Engineer: The target is a DUF4286 family protein from Phycisphaerales, possibly just one domain of it.

Target sequence: MSAQGPISLTVSPVAYTVIAETANSDSARAFSDWLLNGHIADVIRAGALSGSLVRIDTGDSQIYRFEVRYMFASDAAFRAYEAGPAASLRAEGIALFGPDSEHHVHFERTLGTVLNDSVRG

Starting nanobody: QVQLVESGGGLVQAGGSLRLSCAASGNIFSFDAVGWYRQTPGSQRELVATIAIAGGNFAGNTNYVDSVKGRFTISGDNAKNTVYLQMSSLKPEDTAVYYCNLAKIGYRGGKDESYWGQGTQVTVSS

Folding the sequences together gives this model.
């Protein structure tokens, strides 16, 4: 008589997170405006379930830090995004806010599997 | 180590057409995308169109800003290391300096890379 483990989760959502930072207020404004005026919507249209823009409280009024978190339904959904539209959308961000841009913002990017997502209601 | 040279700009009447070229020197096949951007004085550069690079080739995945969809076409010639922007049904609001950009995403701890050409002026008169 063998014990079977609990039923395996069939699909885990994936979180793709961009942390962005600058000490320049004009660059921070240009970056957040760009996200809100189309880029987040473009990523959702390209396959994300949602995108959130959070300004991180650093305790230093001269440091502007943002977290942009995109939720994807599964690893497969994220891989479809990466195989298609991701390169162009990420390249735009680097062109406008990366090295040698007018509004340089430093980026860090992470990918993770959602282990739990408890919500109200 | 990579240089981009735009050409093909000029003066054209509204409703007309132009074809811009972005010739790249050096090895571009480790990069992720080529894009066309445009800028008017006093404004930030804005995206016009991108084409993805995958597997050492222009992959055919393209993206356009809404204001140019149906009028502009981005394409690439792998053998010539050149990306084109075919512009048709031009409007006065398309007047700008057009820049080519080559970008690499710094995934897995690598650095982002971005290279610009010097730009080519497009002027659309009514």
């Amino acid at each position: 008589m063998s014990a079977q483990g609990p039923i395996s989760l069939t699909v885990s959502p994936v979180a793709y997170t961009v942390i962005a930072e600058t000490a320049n207020s004009d660059s921070a404004r240009a970056f957040s405006d760009w996200l809100l005026n189309g880029h987040i919507a473009d990523v959702i249209r390209a396959g994300a379930l949602s995108g959130s823009l959070v300004r991180i409280d650093t305790g230093d009024s001269q440091i502007y830090r943002f977290e942009v978190r995109y939720m994807f339904a599964s690893d497969a959904a994220f891989r479809a995004y990466e195989a298609g539209p991701a390169a162009s959308l990420r390249a735009e961000g680097i062109a406008l806010f990366g090295p040698d841009s007018e509004h340089h913002v430093h980026f860090e990017r992470t990918l993770g599997t959602v282990l739990n997502d408890s919500v109200r209601g | 180590q990579v240089q981009l040279v735009e050409s093909g700009g000029g003066l054209v009447q509204a409703g007309g057409s132009l074809r811009l070229s972005c010739a790249a020197s050096g090895n571009i096949f480790s990069f992720d995308a080529v894009g066309w951007y445009r800028q008017t004085p006093g404004s930030q550069r804005e995206l016009v169109a991108t084409i993805a690079i995958a597997g050492g080739n222009f992959a055919g995945n393209t993206n356009y800003v809404d204001s140019v969809k149906g009028r502009f076409t981005i394409s690439g010639d792998n053998a010539k290391n050149t990306v084109y922007l075919q512009m048709s049904s031009l409007k006065p609001e398309d007047t700008a300096v057009y820049y080519c950009n080559l970008a690499k995403i710094g995934y897995r701890g690598g650095k982002d890379e971005s290279y610009w050409g010097q730009g080519t002026q497009v002027t659309v008169s009514s």

Where is the site?

Analyst: Mainly along the target's helical stretch from G84 to F97, plus the following loop and the strand carrying R109. The binder meets it with framework residues, CDR2 and CDR3. Numbering is sequential along each chain, not an antibody scheme. Every structure and binding verdict here comes from computation, not measurement.

Engineer: In the binder's CDR3, K104 only grazes target I94. What does the mutation K104V do?

Analyst: It underperforms the starting design in silico. Valine also just grazes I94, but binder R108 comes near target R79, and those like charges may repel.

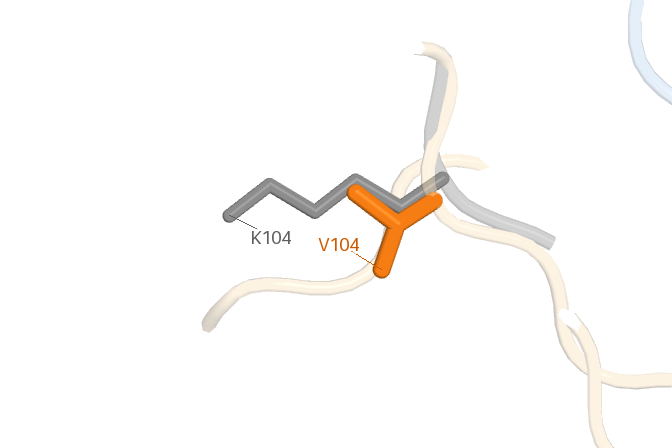
K104V, with no target residue close enough to draw; close-ups show old side chains in gray, new ones in orange and target residues in blue. Each close-up shows one of several predicted models, with close polar atoms joined by dashes; the discussion ignores those that don't recur across predictions.

Engineer: And Y107S? That CDR3 tyrosine brushes target L111.

Analyst: This design is superior by the score and becomes the reference, the best so far, on which further mutations build. Serine makes no lasting contact, while binder W116 gains a hydrogen bond to the backbone of target D100. Shedding a little-used ring may let the loop settle.

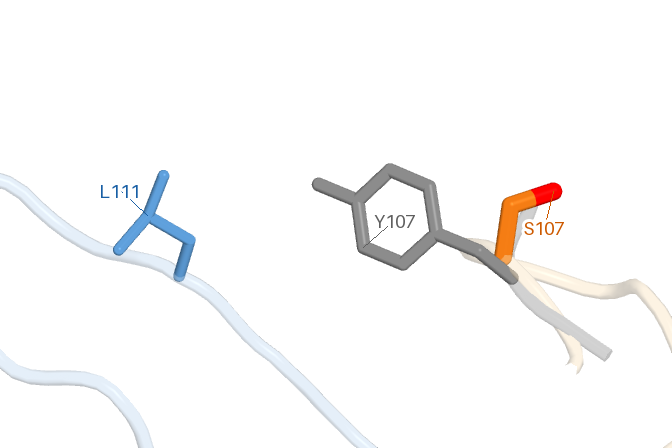
Y107S beside target L111.

Engineer: What about S114N in CDR3, where serine skims target I94, A95, P99 and D100?

Analyst: It is inferior by the score. Asparagine rests against I94, and the W116 hydrogen bond disappears. A larger polar group may suit this mostly nonpolar patch poorly.

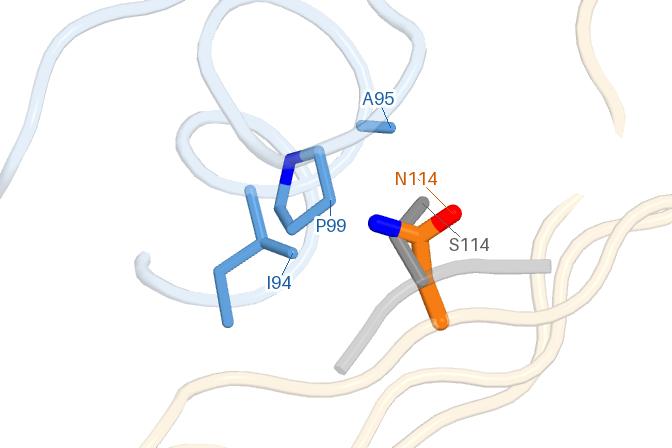
S114N with target I94, A95 and P99.

Engineer: CDR3's D112 lies against target I94 and forms a salt bridge with target R109. How does D112S fare?

Analyst: In silico, it underperforms. Serine keeps the I94 contact but cannot pair charges with R109, the likeliest cost. Binder Q44 also loses touch with target H103.

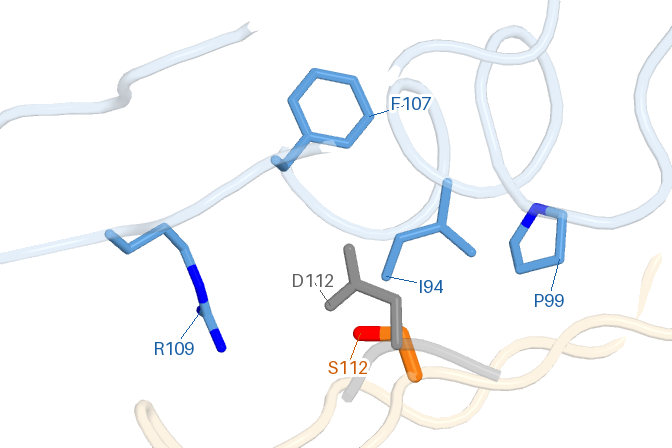
D112S with target I94, P99, F107 and R109.

Engineer: Take I105Y with G106R, both in CDR3. I105 sits against target R90 and I94, and G106 grazes target R109.

Analyst: The pair is far inferior by the score. Tyrosine contacts R90 and R109 but leaves I94, and the new arginine hardly reaches R109. Ring bulk, added positive charge or lost glycine flexibility could each be responsible.

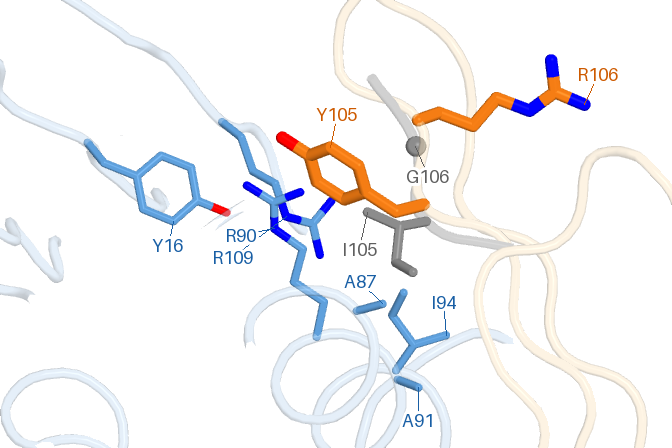
I105Y and G106R with target residues including R90, I94 and R109.

Engineer: What happens with N101Y? That CDR3 asparagine rests on target A95.

Analyst: It underperforms badly in silico, with no reliable placement on the target. Tyrosine is probably too big for a spot so close to the helix.

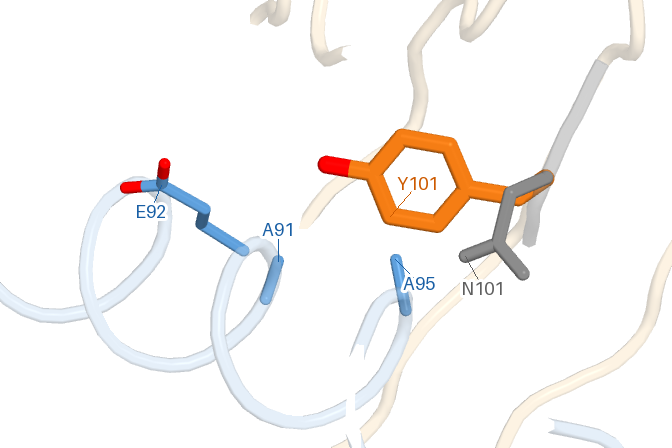
N101Y with target A91, E92 and A95.

Engineer: And G106W with R108Q? Both old CDR3 residues lightly touch target R109.

Analyst: By the score, that design is greatly inferior, and its binding mode is uncertain. Replacing glycine with tryptophan might distort the loop, but the two mutations cannot be separated.

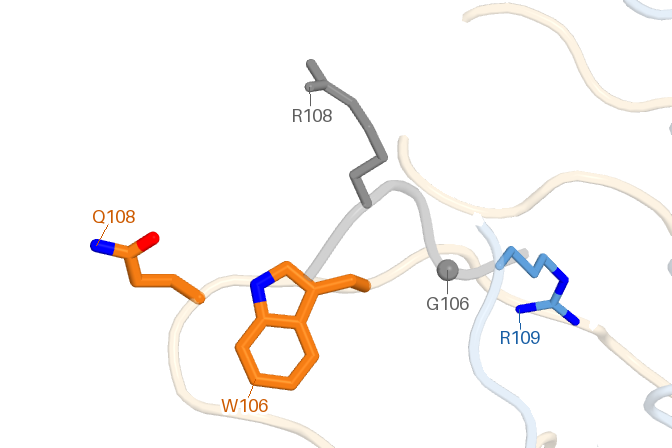
G106W and R108Q near target R109, laid onto the reference pose.

Engineer: Suppose D112T and S114N come together, changing the salt-bridging aspartate and the serine beside target I94.

Analyst: They heavily underperform in silico, yielding no dependable pose. Threonine cannot supply the charge, and S114N is already unfavorable alone, so the costs may add up.

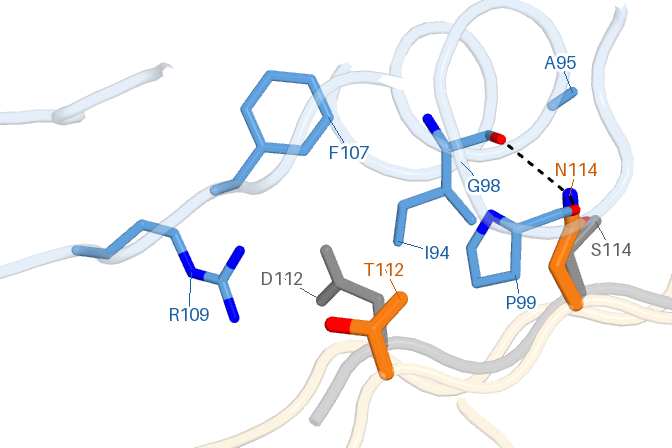
D112T and S114N with target residues including I94, P99 and R109.

Engineer: What of G56S, at a CDR2 position without steady target contact?

Analyst: It is level with the reference by the score and is not kept. Serine stays clear of the target too. The W116 hydrogen bond vanishes here as well, suggesting it matters little.

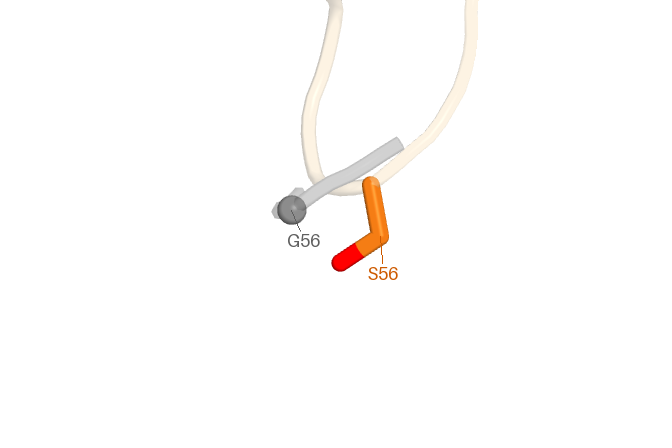
G56S, with no target residue close enough to draw.

Engineer: CDR2's T50 hydrogen-bonds to target S88. What does T50L give?

Analyst: A design that is much inferior by the score and cannot be placed with confidence. Leucine lacks the hydroxyl and adds bulk, and either could upset the fit.

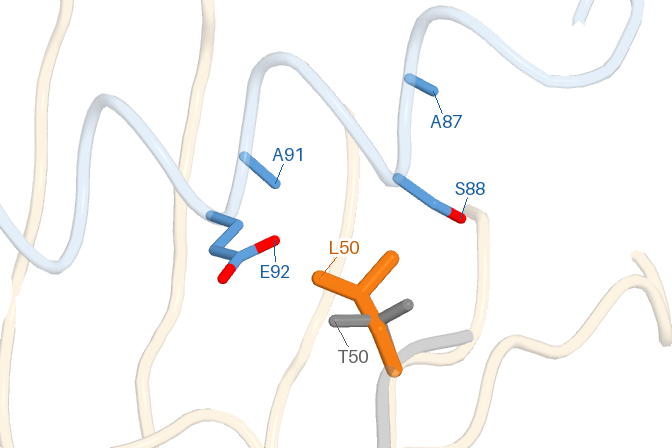
T50L with target A87, S88, A91 and E92, laid onto the reference pose.

Engineer: How about I105F with G106Q, replacing the isoleucine against target R90 and I94 and the glycine near R109?

Analyst: That combination underperforms in silico. Phenylalanine keeps both contacts, and glutamine only brushes R109. Every design replacing G106 has lost ground, hinting that the loop favors glycine, though none changes it alone.

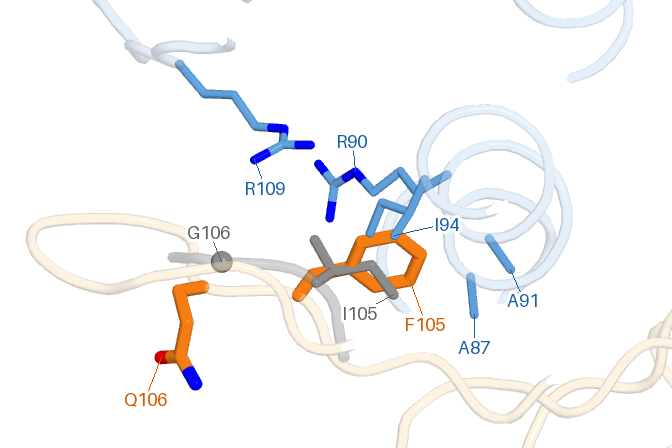
I105F and G106Q with target residues including R90, I94 and R109.

Engineer: And I105H alone, at that same spot against R90 and I94?

Analyst: It outperforms the reference in silico and takes its place, retaining Y107S. Histidine contacts R90 and R109 and hydrogen-bonds to R109. Binder A103 now reaches target I94, and binder D32 meets target A87. A compact polar ring plausibly suits this arginine-lined spot by combining packing with hydrogen bonding.

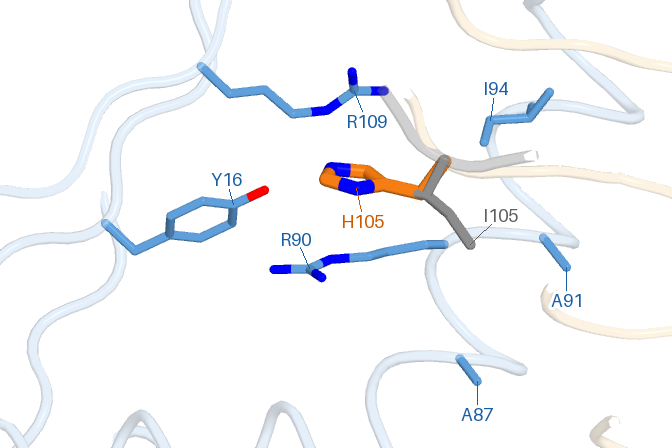
I105H with target residues including R90, I94 and R109.

Engineer: With CDR1's D32 now against target A87, what does D32Y do?

Analyst: It falls far below the reference by the score, and no trustworthy complex emerges. The ring may crowd the helix, or the lost negative charge may matter near target R90.

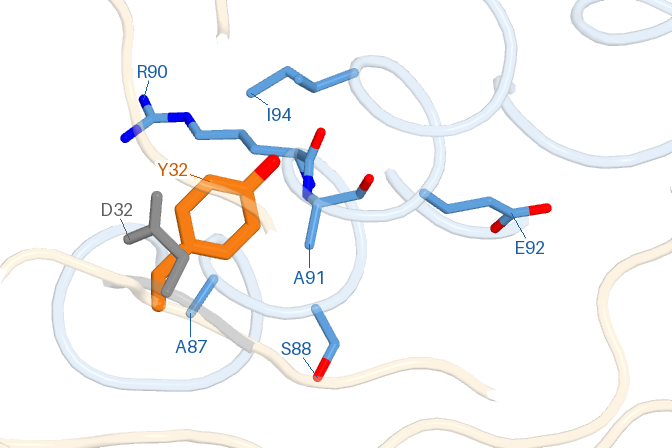
D32Y with target residues including A87, R90 and A91, laid onto the reference pose.

Engineer: Consider A52L with A103L. CDR2's A52 skims target A87 and S88, while CDR3's A103 contacts target A91 and I94.

Analyst: In silico, the pair underperforms by a wide margin, leaving the pose unresolved. One or both leucines probably need more room than the helix allows.

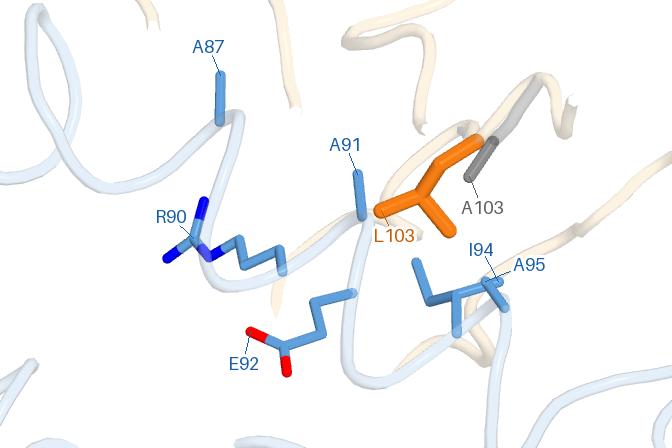
A103L with target residues including A91, I94 and A95, laid onto the reference pose.

Engineer: And D32W, again replacing the aspartate against target A87?

Analyst: It is markedly inferior by the score, with no convincing placement. Like tyrosine, tryptophan adds bulk and removes charge, so the same two explanations apply.

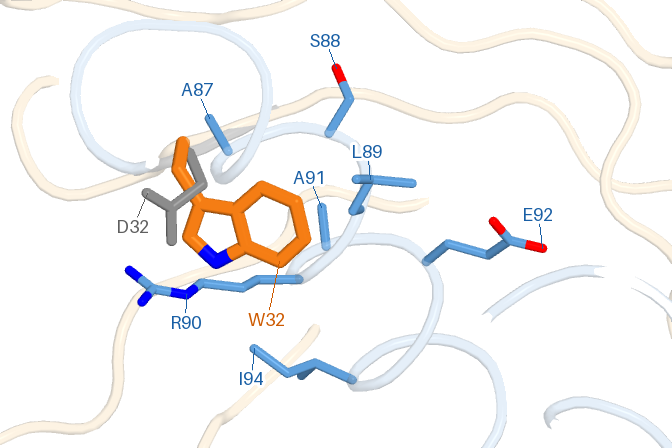
D32W with target residues including A87, R90 and A91, laid onto the reference pose.

Engineer: What about A54S with A103V? CDR2's A54 has no stable contact, and A103 lies against target A91 and I94.

Analyst: This design outperforms in silico, so both mutations enter the reference. Valine touches A91, I94 and now A95; binder H105 picks up I94, while D32 leaves A87. Serine stays off the target. Valine filling a shallow nonpolar patch is the likelier cause, though neither mutation is tested alone.

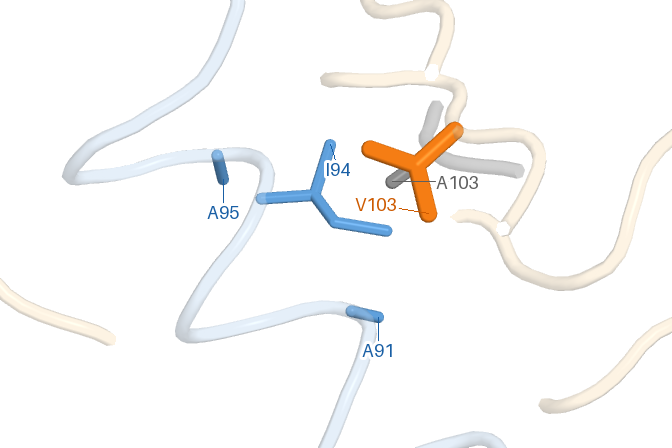
A103V with target A91, I94 and A95.

Engineer: Binder H105 contacts target R90, I94 and R109, hydrogen-bonding to R109. How does H105P compare?

Analyst: It is inferior by the score. Proline keeps R90 and I94 but loses R109, and a new salt bridge from binder D32 to R90 apparently does not compensate. The missing hydrogen bond or a stiffer backbone could explain it.

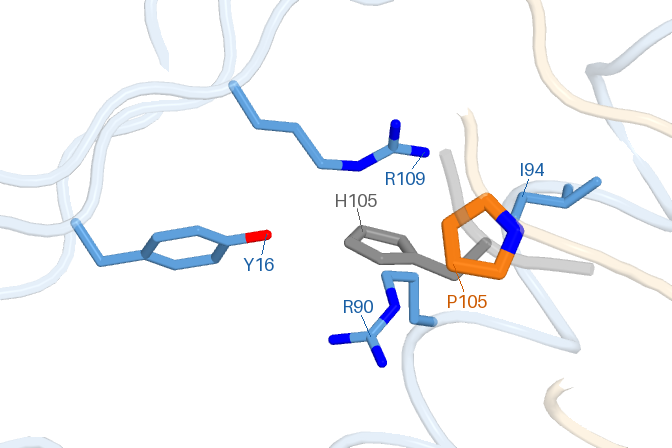
H105P with target Y16, R90, I94 and R109.

Engineer: Which design is best overall?

Analyst: The one carrying A54S, A103V, I105H and Y107S. It far outperforms the start in silico, although its predicted interface is only moderately confident.

Its sequence: QVQLVESGGGLVQAGGSLRLSCAASGNIFSFDAVGWYRQTPGSQRELVATIAISGGNFAGNTNYVDSVKGRFTISGDNAKNTVYLQMSSLKPEDTAVYYCNLVKHGSRGGKDESYWGQGTQVTVSS

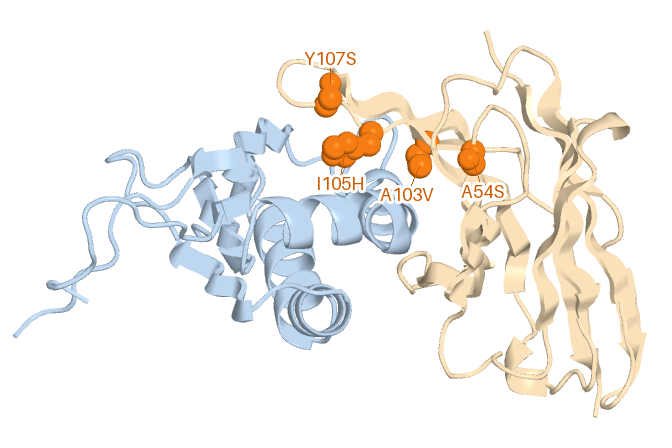
The final complex, with the target pale blue, the binder pale orange and side chains that differ from the start as orange spheres.

Engineer: So what does this target want from a binder?

Analyst: The predictions favor close, modest-sized side chains along the helix: binder V103 over target A91, I94 and A95, and N101 against A95. Framework Y37, L47 and W116 add packing around target E92, A95 and L96, while N61 hydrogen-bonds to the backbone of target G84. Target R109 is best served by polar partners, a hydrogen-bonding histidine at binder position 105 and a negatively charged aspartate at 112, with binder R108 lying along that strand.

They also favor small serines at binder positions 107 and 114, keeping K104 and T50, and tentatively G106. They disfavor aromatic rings at 32 or 101, leucine at 50 or at 52 and 103 together, and giving up either polar link to target R109.